Researcher: The target is an Actinomycetes BetI-type transcriptional repressor C-terminal domain-containing protein.

Target sequence: MAAALDTISGETVRDAAGHTVAVDELLRCVVQAWSEVLRNDEVRGPAAEGFEKVRASIADALRRGRAAGAVPAAVDPDRGARVVMGLLHGFLLQRVAFGLTDTTGFADDLRAGLIL

Starting binder: RRRRRRRRFAKLLKLFRDAIRELASSPEFRAFVRIMRKRRRRDDDDDDDDDDDDDDDDDDAEDDSAIINAFKYYFNVMRAKFARNADFLLV

The predicted pose of the binder on its target:
């Protein structure tokens, strides 16, 4: 049986004040925050710096994966990292905005080479 | 080889979920969540006002600072998770 990849539905956590919060609500807030990047220049700069640090970490992981033979030699780690972030954020957006929670289907479609 | 791409995306999502669970315990992220929920209600209700006589801009400036701090914290947690768990690409 394929492992269930989406265990987020119905999951809750305790916040810093001890209140129970749905994980999906936290995801909604993360996605919603991108609108603040779009409409507030003071948010945009710090957000861009943070985004770049995450991208660089993923690029380093891709570089290590290439050196180890686990990631194809044709992959450009610096450009590939942004693609990885795009896939993650696109999935989160579709989940939060439209209730598209099927992680296994999404991953299978990536495996089938949908991205060309 | 086809299972590698499936496992990599699943691992990516698990790292992200773990980061969200870690963020949930931080006061910074809690403050951010409260602001996002407040703004969601405001945006939902209306634009009743561009009434420009409000002097409450100080509260909005504090909210903006909290949002900036939350972004910094969010991305730092994300960066650390990916740095510590780079093996999701080394299957």
């Amino acid at each position: 049986m394929a492992a269930a990849l989406d265990t987020i539905s119905g999951e809750t956590v305790r916040d810093a004040a001890g209140h129970t919060v749905a994980v999906d609500e936290l995801l909604r807030c993360v996605v919603q925050a991108w609108s603040e990047v779009l409409r507030n220049d003071e948010v945009r700069g710090p957000a861009a710096e943070g985004f770049e640090k995450v991208r660089a970490s993923i690029a380093d992981a891709l570089r290590r994966g290439r050196a180890a033979g686990a990631v194809p030699a044709a992959v450009d780690p610096d450009r590939g990292a942004r693609v990885v972030m795009g896939l993650l954020h696109g999935f989160l957006l579709q989940r939060v905005a439209f209730g598209l929670t099927d992680t296994t289907g999404f991953a299978d479609d990536l495996r089938a080479g949908l991205i060309l | 080889r086809r299972r590698r791409r499936r496992r990599r995306f699943a691992k990516l999502l698990k790292l992200f979920r773990d980061a969200i669970r870690e963020l949930a315990s931080s006061p910074e992220f809690r403050a951010f969540v409260r602001i996002m929920r407040k703004r969601r209600r405001r945006d939902d209700d209306d634009d009743d006002d561009d009434d420009d006589d409000d002097d409450d801009d100080d509260d909005d400036a504090e909210d903006d600072s909290a949002i900036i701090n939350a972004f910094k914290y969010y991305f730092n947690v994300m960066r650390a998770k990916f740095a510590r768990n780079a093996d999701f690409l080394l299957v």

Modeller: All structures and binding effects here are computed, not measured.

Researcher: The binder's Phe9 sits among target Leu87, Phe91, Thr103, Phe106, Ala107 and Leu110, and its Leu13 touches Phe91 and Thr103. Does F9Y/L13I at least match the starting design, our reference?

Modeller: No, it is predicted to fall far short. Tyr9 keeps only target Ala107, and Ile13 moves to Ala4. This greasy pocket may reject a hydroxyl, a branch near the backbone, or both.

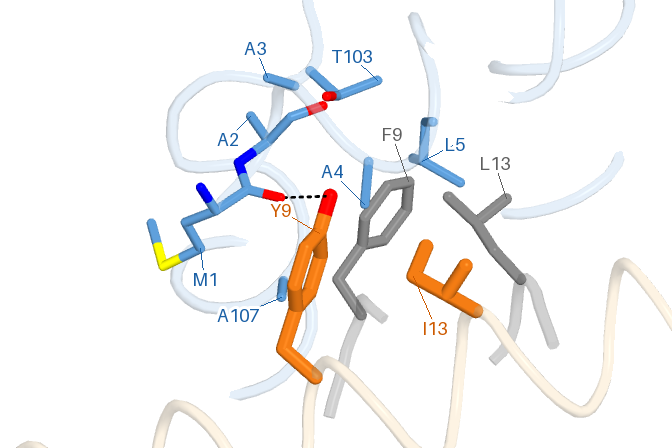
F9Y/L13I near target Ala4, Thr103 and Ala107, with the old binder overlaid on the new pose: old side chains gray, new orange, target blue. Here and below, any dashes link polar atoms that lie close in one sampled model; the discussion ignores those that don't recur across predictions.

Researcher: Would F16I/R79Y/A83M destabilise the complex? Binder Phe16 contacts target Leu27, Leu88 and Leu92, Arg79 contacts Lys53 and Val54, and Ala83 grazes Ser57 and Arg64.

Modeller: Yes, probably severely. The model cannot place this mutant reliably, so there are no contacts to identify the cause.

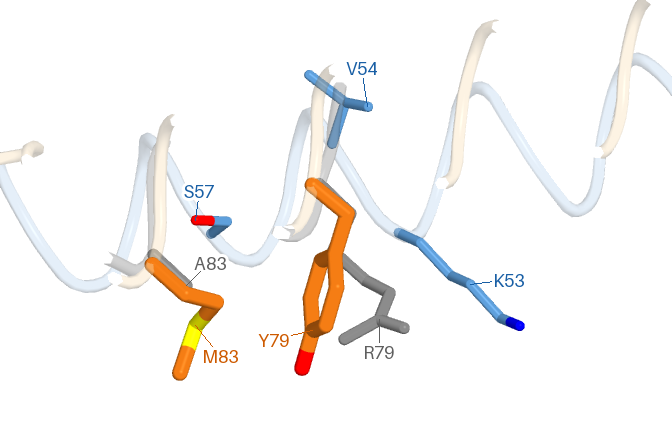
R79Y/A83M with target Lys53, Val54 and Ser57.

Researcher: Binder Arg8 hydrogen-bonds to target Ala70's backbone, and Ile68 touches Glu42, Val43 and Pro46. How would affinity compare with R8A/I68V?

Modeller: Predicted affinity is roughly unchanged. Ala8 loses the bond, while Val68 retains target Val43 and Pro46, apparently enough at this edge.

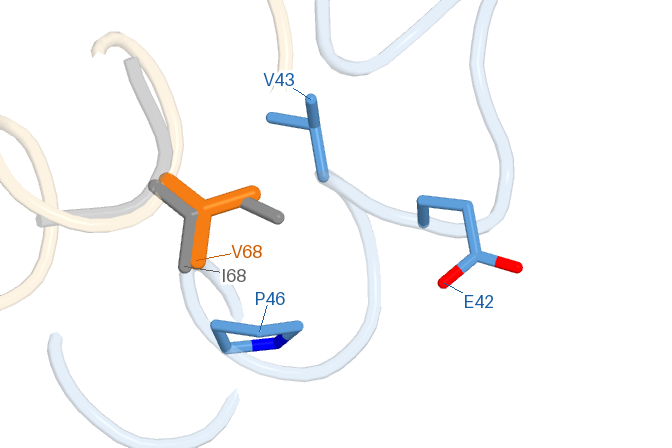
I68V with target Glu42, Val43 and Pro46.

Researcher: Binder Leu13 touches target Phe91 and Thr103, Phe75 lies against Trp34, Ala47, Gly50, Phe51 and Val54, and Val91 has no steady partner. Gain, loss or no change with L13T/F75Y/V91W?

Modeller: A predicted loss, with a shifted pose. Trp91 finds a patch including target Val71 and Leu114, but Tyr75 loses Trp34 and Thr13 hardly reaches the target. Small, polar threonine may underfill leucine's site.

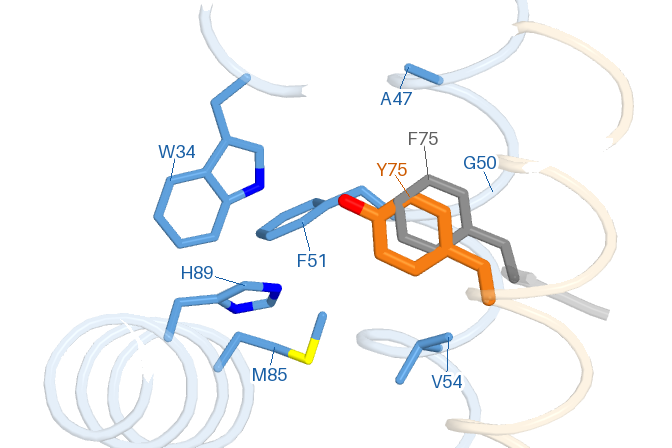
F75Y with target Trp34, Ala47, Phe51 and Val54.

Researcher: Does D60E/D64R/L90F tighten or loosen the complex? Binder Asp60 has no steady contact, Asp64 hydrogen-bonds to target Asn40 near Glu36, and Leu90 skims the region from Arg64 to Ala70.

Modeller: It tightens the modelled complex and becomes the reference. Binder Arg64 forms a salt bridge with target Glu42, Phe90 settles against Ala61, Leu62 and Val71, and Glu60 stays free. Trading repulsion for attraction and covering more nonpolar surface could both help.

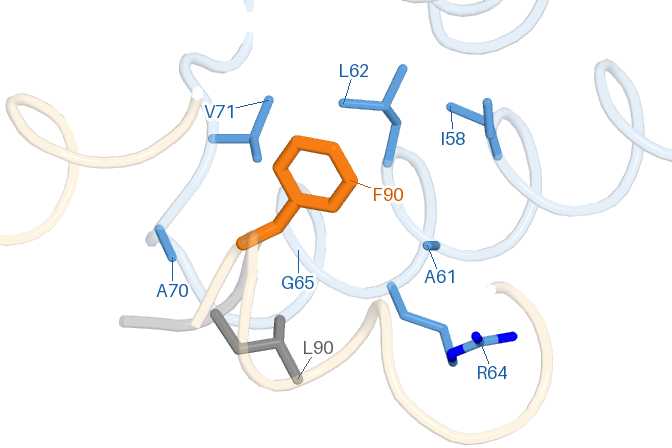
L90F with target Ala61, Leu62 and Val71.

Researcher: Binder Ala24 touches target Val13 and makes a backbone hydrogen bond with Ala16, while Phe71 contacts Ala33, Val37, Val43 and Ala47. Does A24S/F71M hold up against the reference?

Modeller: No, the prediction is far worse. Ser24 loses the bond, and Met71 keeps only target Val37 and Ala47. A flexible chain may fill that hollow less well than a ring, though either replacement could be responsible.

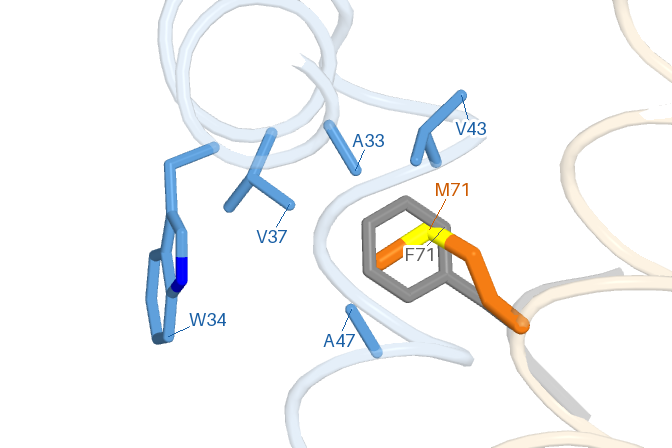
F71M with target Ala33, Val37, Val43 and Ala47.

Researcher: Would you expect K14R/A24L/S25Q to destabilise the complex? Binder Lys14 has no steady partner, Ala24 sits by target Val13 and Ala16, and Ser25 brushes Arg14 through Ala16.

Modeller: Yes, the model suggests a large destabilisation. Arg14 on the binder stays free, and Gln25 bonds to target Arg14's backbone. Leu24 adds target Asp15, Val21 and Leu26 but, like serine, loses the Ala16 bond, which may depend on alanine's close fit.

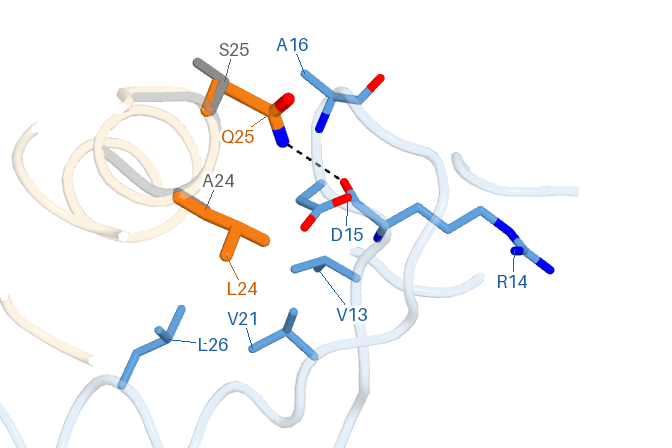
A24L/S25Q with target Val13, Arg14, Ala16 and Leu26.

Researcher: Binder Phe16 meets the target's leucines, Phe75 its patch from Trp34 to Val54, and Ala83 barely reaches Ser57 and Arg64. What affinity would F16V/F75H/A83Q have?

Modeller: Comparable to the reference, in the prediction. Val16 keeps only target Leu88, His75 holds Gly50, Phe51 and Val54, and Gln83 remains peripheral. The contacts don't explain why so much lost packing is tolerated.

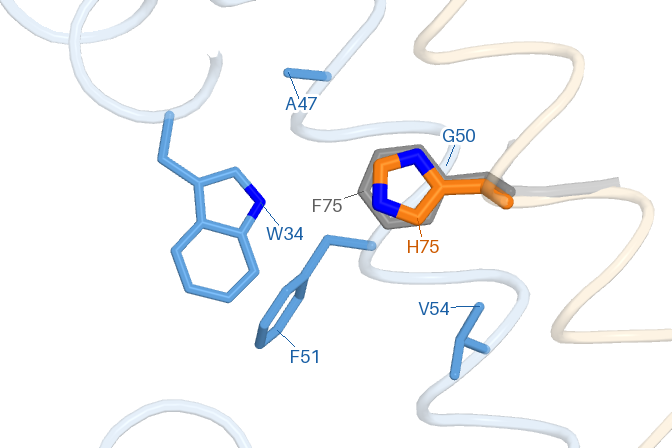
F75H with target Gly50, Phe51 and Val54.

Researcher: Say we introduce R7V/M36I. Binder Arg7 has no steady contact, while Met36 rests on target Cys29, Gln32 and Ala33, with a backbone hydrogen bond to Gln32. Gain or loss?

Modeller: A computed loss. Val7 stays free, and Ile36 keeps the packing but loses the bond. Isoleucine's branching may suit this helical position less well.

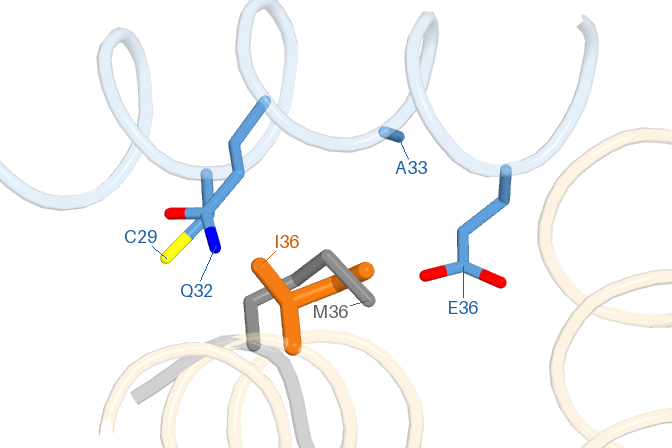
M36I with target Cys29, Gln32 and Ala33.

Researcher: Binder Ala86 touches target Ala61, and Val91 grazes Ala70. Does A86R/V91S tighten or loosen things?

Modeller: The modelled complex tightens, and this mutant becomes the reference. Arg86 keeps target Ala61 and forms a salt bridge with Asp60, plausibly outweighing the like charge of target Arg64. Ser91 remains marginal, while binder Phe90 gains target Ile58 and Val84.

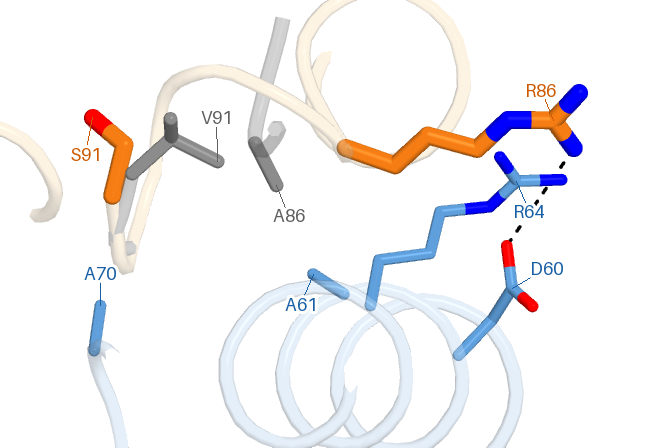
A86R/V91S with target Asp60, Ala61, Arg64 and Ala70.

Researcher: Binder Ala10 lacks a steady partner, and Phe82 covers target Val54 and Ile58. Is A10E/F82I at least as good as the reference?

Modeller: Yes, it is predicted to match it, though the reference stays. Glu10 hydrogen-bonds to target Thr104, and Ile82 touches Ser57 and Ile58. A nonaromatic hydrophobe seems adequate there.

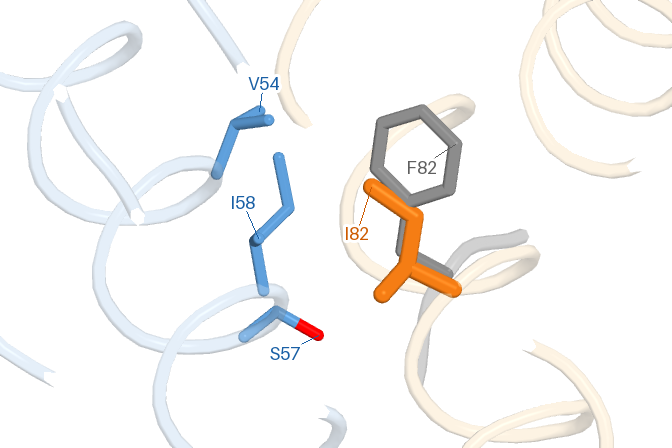
F82I with target Val54, Ser57 and Ile58.

Researcher: Would R5P/S25Q/R37Q destabilise the complex? Binder Arg5 is now unengaged, Ser25 brushes target Arg14 through Ala16, and Arg37 forms a salt bridge with Glu25.

Modeller: No, predicted stability stays about the same. Pro5 touches target Arg111, Gln25 makes little contact, and Gln37 hydrogen-bonds to Glu25, perhaps standing in for the bridge. Tolerance of S25Q also points toward A24L in the earlier loss.

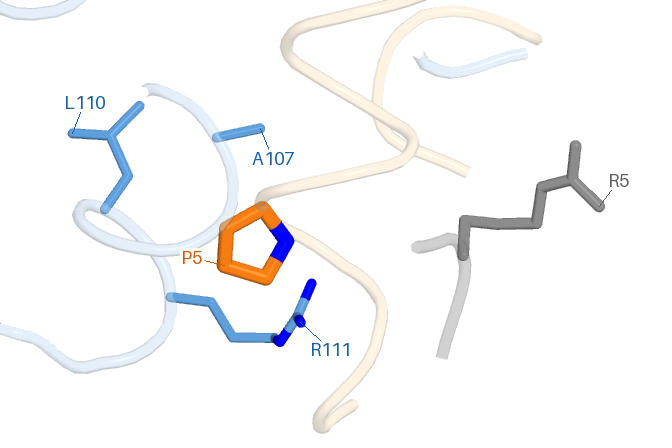
R5P near target Arg111, with the old binder overlaid on the new pose.

Researcher: Imagine R7H/F75Y, replacing the binder's unengaged Arg7 and its Phe75 beside target Trp34 and Phe51. How does affinity compare?

Modeller: It is predicted to be similar. His7 hydrogen-bonds to target Asp108 and Arg111, and Tyr75 keeps phenylalanine's partners except Trp34. The earlier loss involving F75Y therefore more likely reflects L13T or V91W.

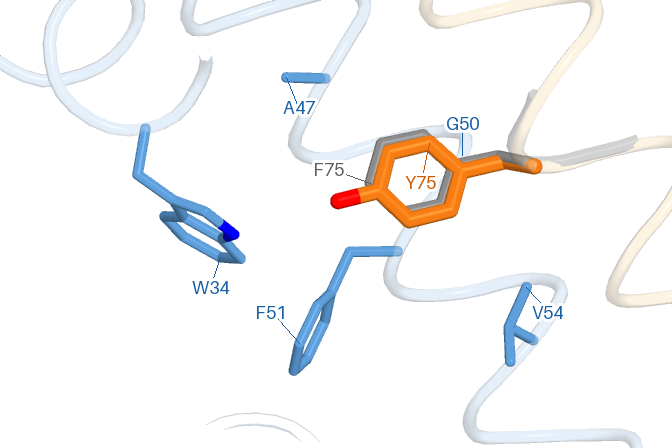
F75Y with target Trp34, Ala47, Phe51 and Val54.

Researcher: Binder Arg4 has no steady contact, and Met36 lies on target Cys29, Gln32 and Ala33. Gain, loss or neither with R4L/M36R?

Modeller: The model predicts a loss. Leu4 finds no partner, and Arg36 hydrogen-bonds to target Gln32 but leaves Ala33. Methionine's unbranched, uncharged chain may fit better than either isoleucine or arginine.

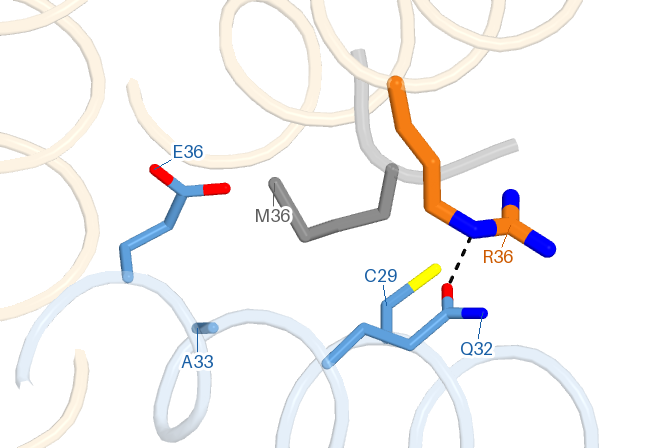
M36R with target Cys29, Gln32 and Ala33.

Researcher: Does A10F/P27W tighten or loosen the complex? Binder Ala10 is unengaged, and Pro27 touches target Ala16.

Modeller: Neither, in the model. Phe10 reaches target Leu5, Thr103, Thr104 and Ala107, and Trp27 adds Ala17. Losses elsewhere, including binder Phe9's contact with target Leu87, may offset this.

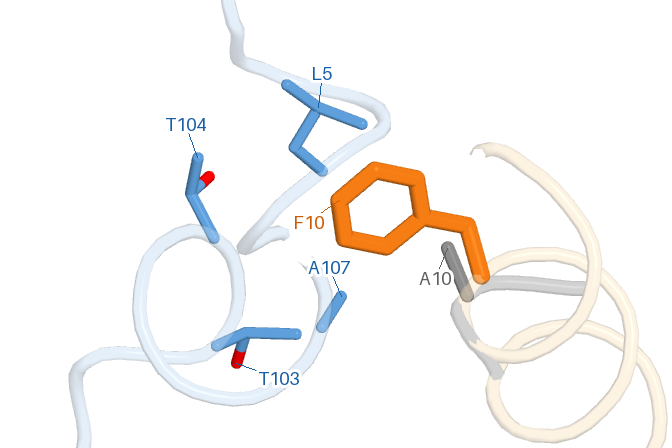
A10F with target Leu5, Thr103, Thr104 and Ala107.

Researcher: Binder Arg7 is free, Leu12 contacts target Val84 and Leu88, and Ile67 contacts Glu36 and Val43. Does R7Y/L12E/I67M match the reference or better it?

Modeller: No, its predicted binding is far weaker. Tyr7 reaches target Leu114, but Met67 loses Val43 and Glu12 hardly touches leucine's former partners. A charge facing that nonpolar surface is the likeliest cost.

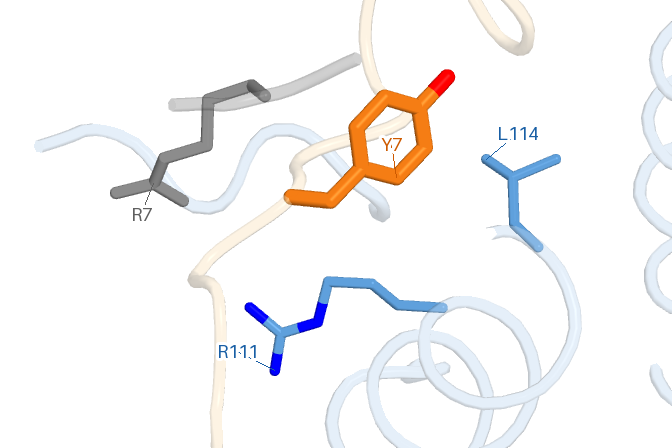
R7Y near target Arg111 and Leu114, with the old binder overlaid on the new pose.

Researcher: Would I20L/M36N/F75S destabilise the complex? Binder Ile20 touches target Leu26 and Leu27, Met36 spans Cys29, Gln32 and Ala33, and Phe75 covers the Phe51 patch.

Modeller: Yes, it is likely destabilised. Leu20 keeps only target Leu27, Asn36 only Cys29, and Ser75 only Gly50. The loss of packing may be cumulative.

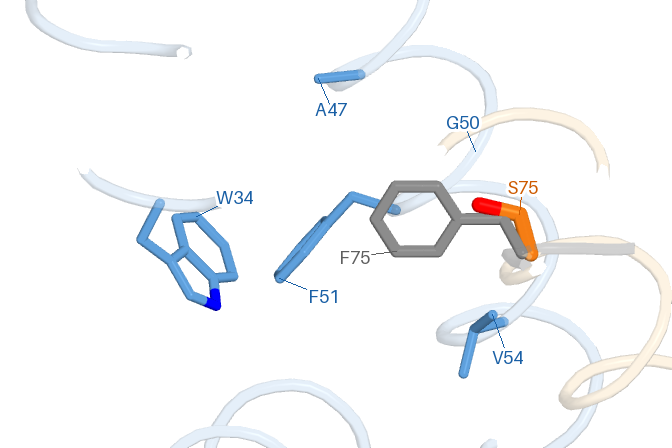
F75S with target Trp34, Gly50 and Phe51.

Researcher: Which design is best overall, and what does this target want?

Modeller: The best predicted design carries D60E/D64R/A86R/L90F/V91S.

Final binder: RRRRRRRRFAKLLKLFRDAIRELASSPEFRAFVRIMRKRRRRDDDDDDDDDDDDDDDDDEAEDRSAIINAFKYYFNVMRAKFARNRDFLFS

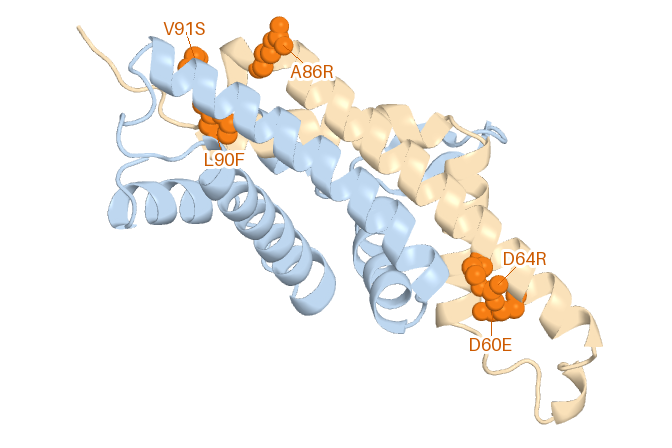
The final complex, target pale blue and binder pale orange, with side chains that differ from the start as orange spheres.

Modeller: The predictions favor keeping binder Phe9, Leu12 and Leu13 against the nonpolar surface around target Val84, Leu88 and Phe91. They also favor a small Ala24 beside target Ala16, Met36 over Cys29 and Ala33, and Phe71 against Val37 and Val43. Binder position 75 accepts several rings, while 68 and 82 accept smaller hydrophobes.

The predicted gains come with binder Arg64 and Arg86 facing target Glu42 and Asp60, and Phe90 against Ala61 and Leu62. Since replacements come in groups, individual credit is uncertain. The predictions argue against polar or charged groups in the nonpolar sites and against bulk at binder position 24, and extra peripheral contacts bring no dependable gain.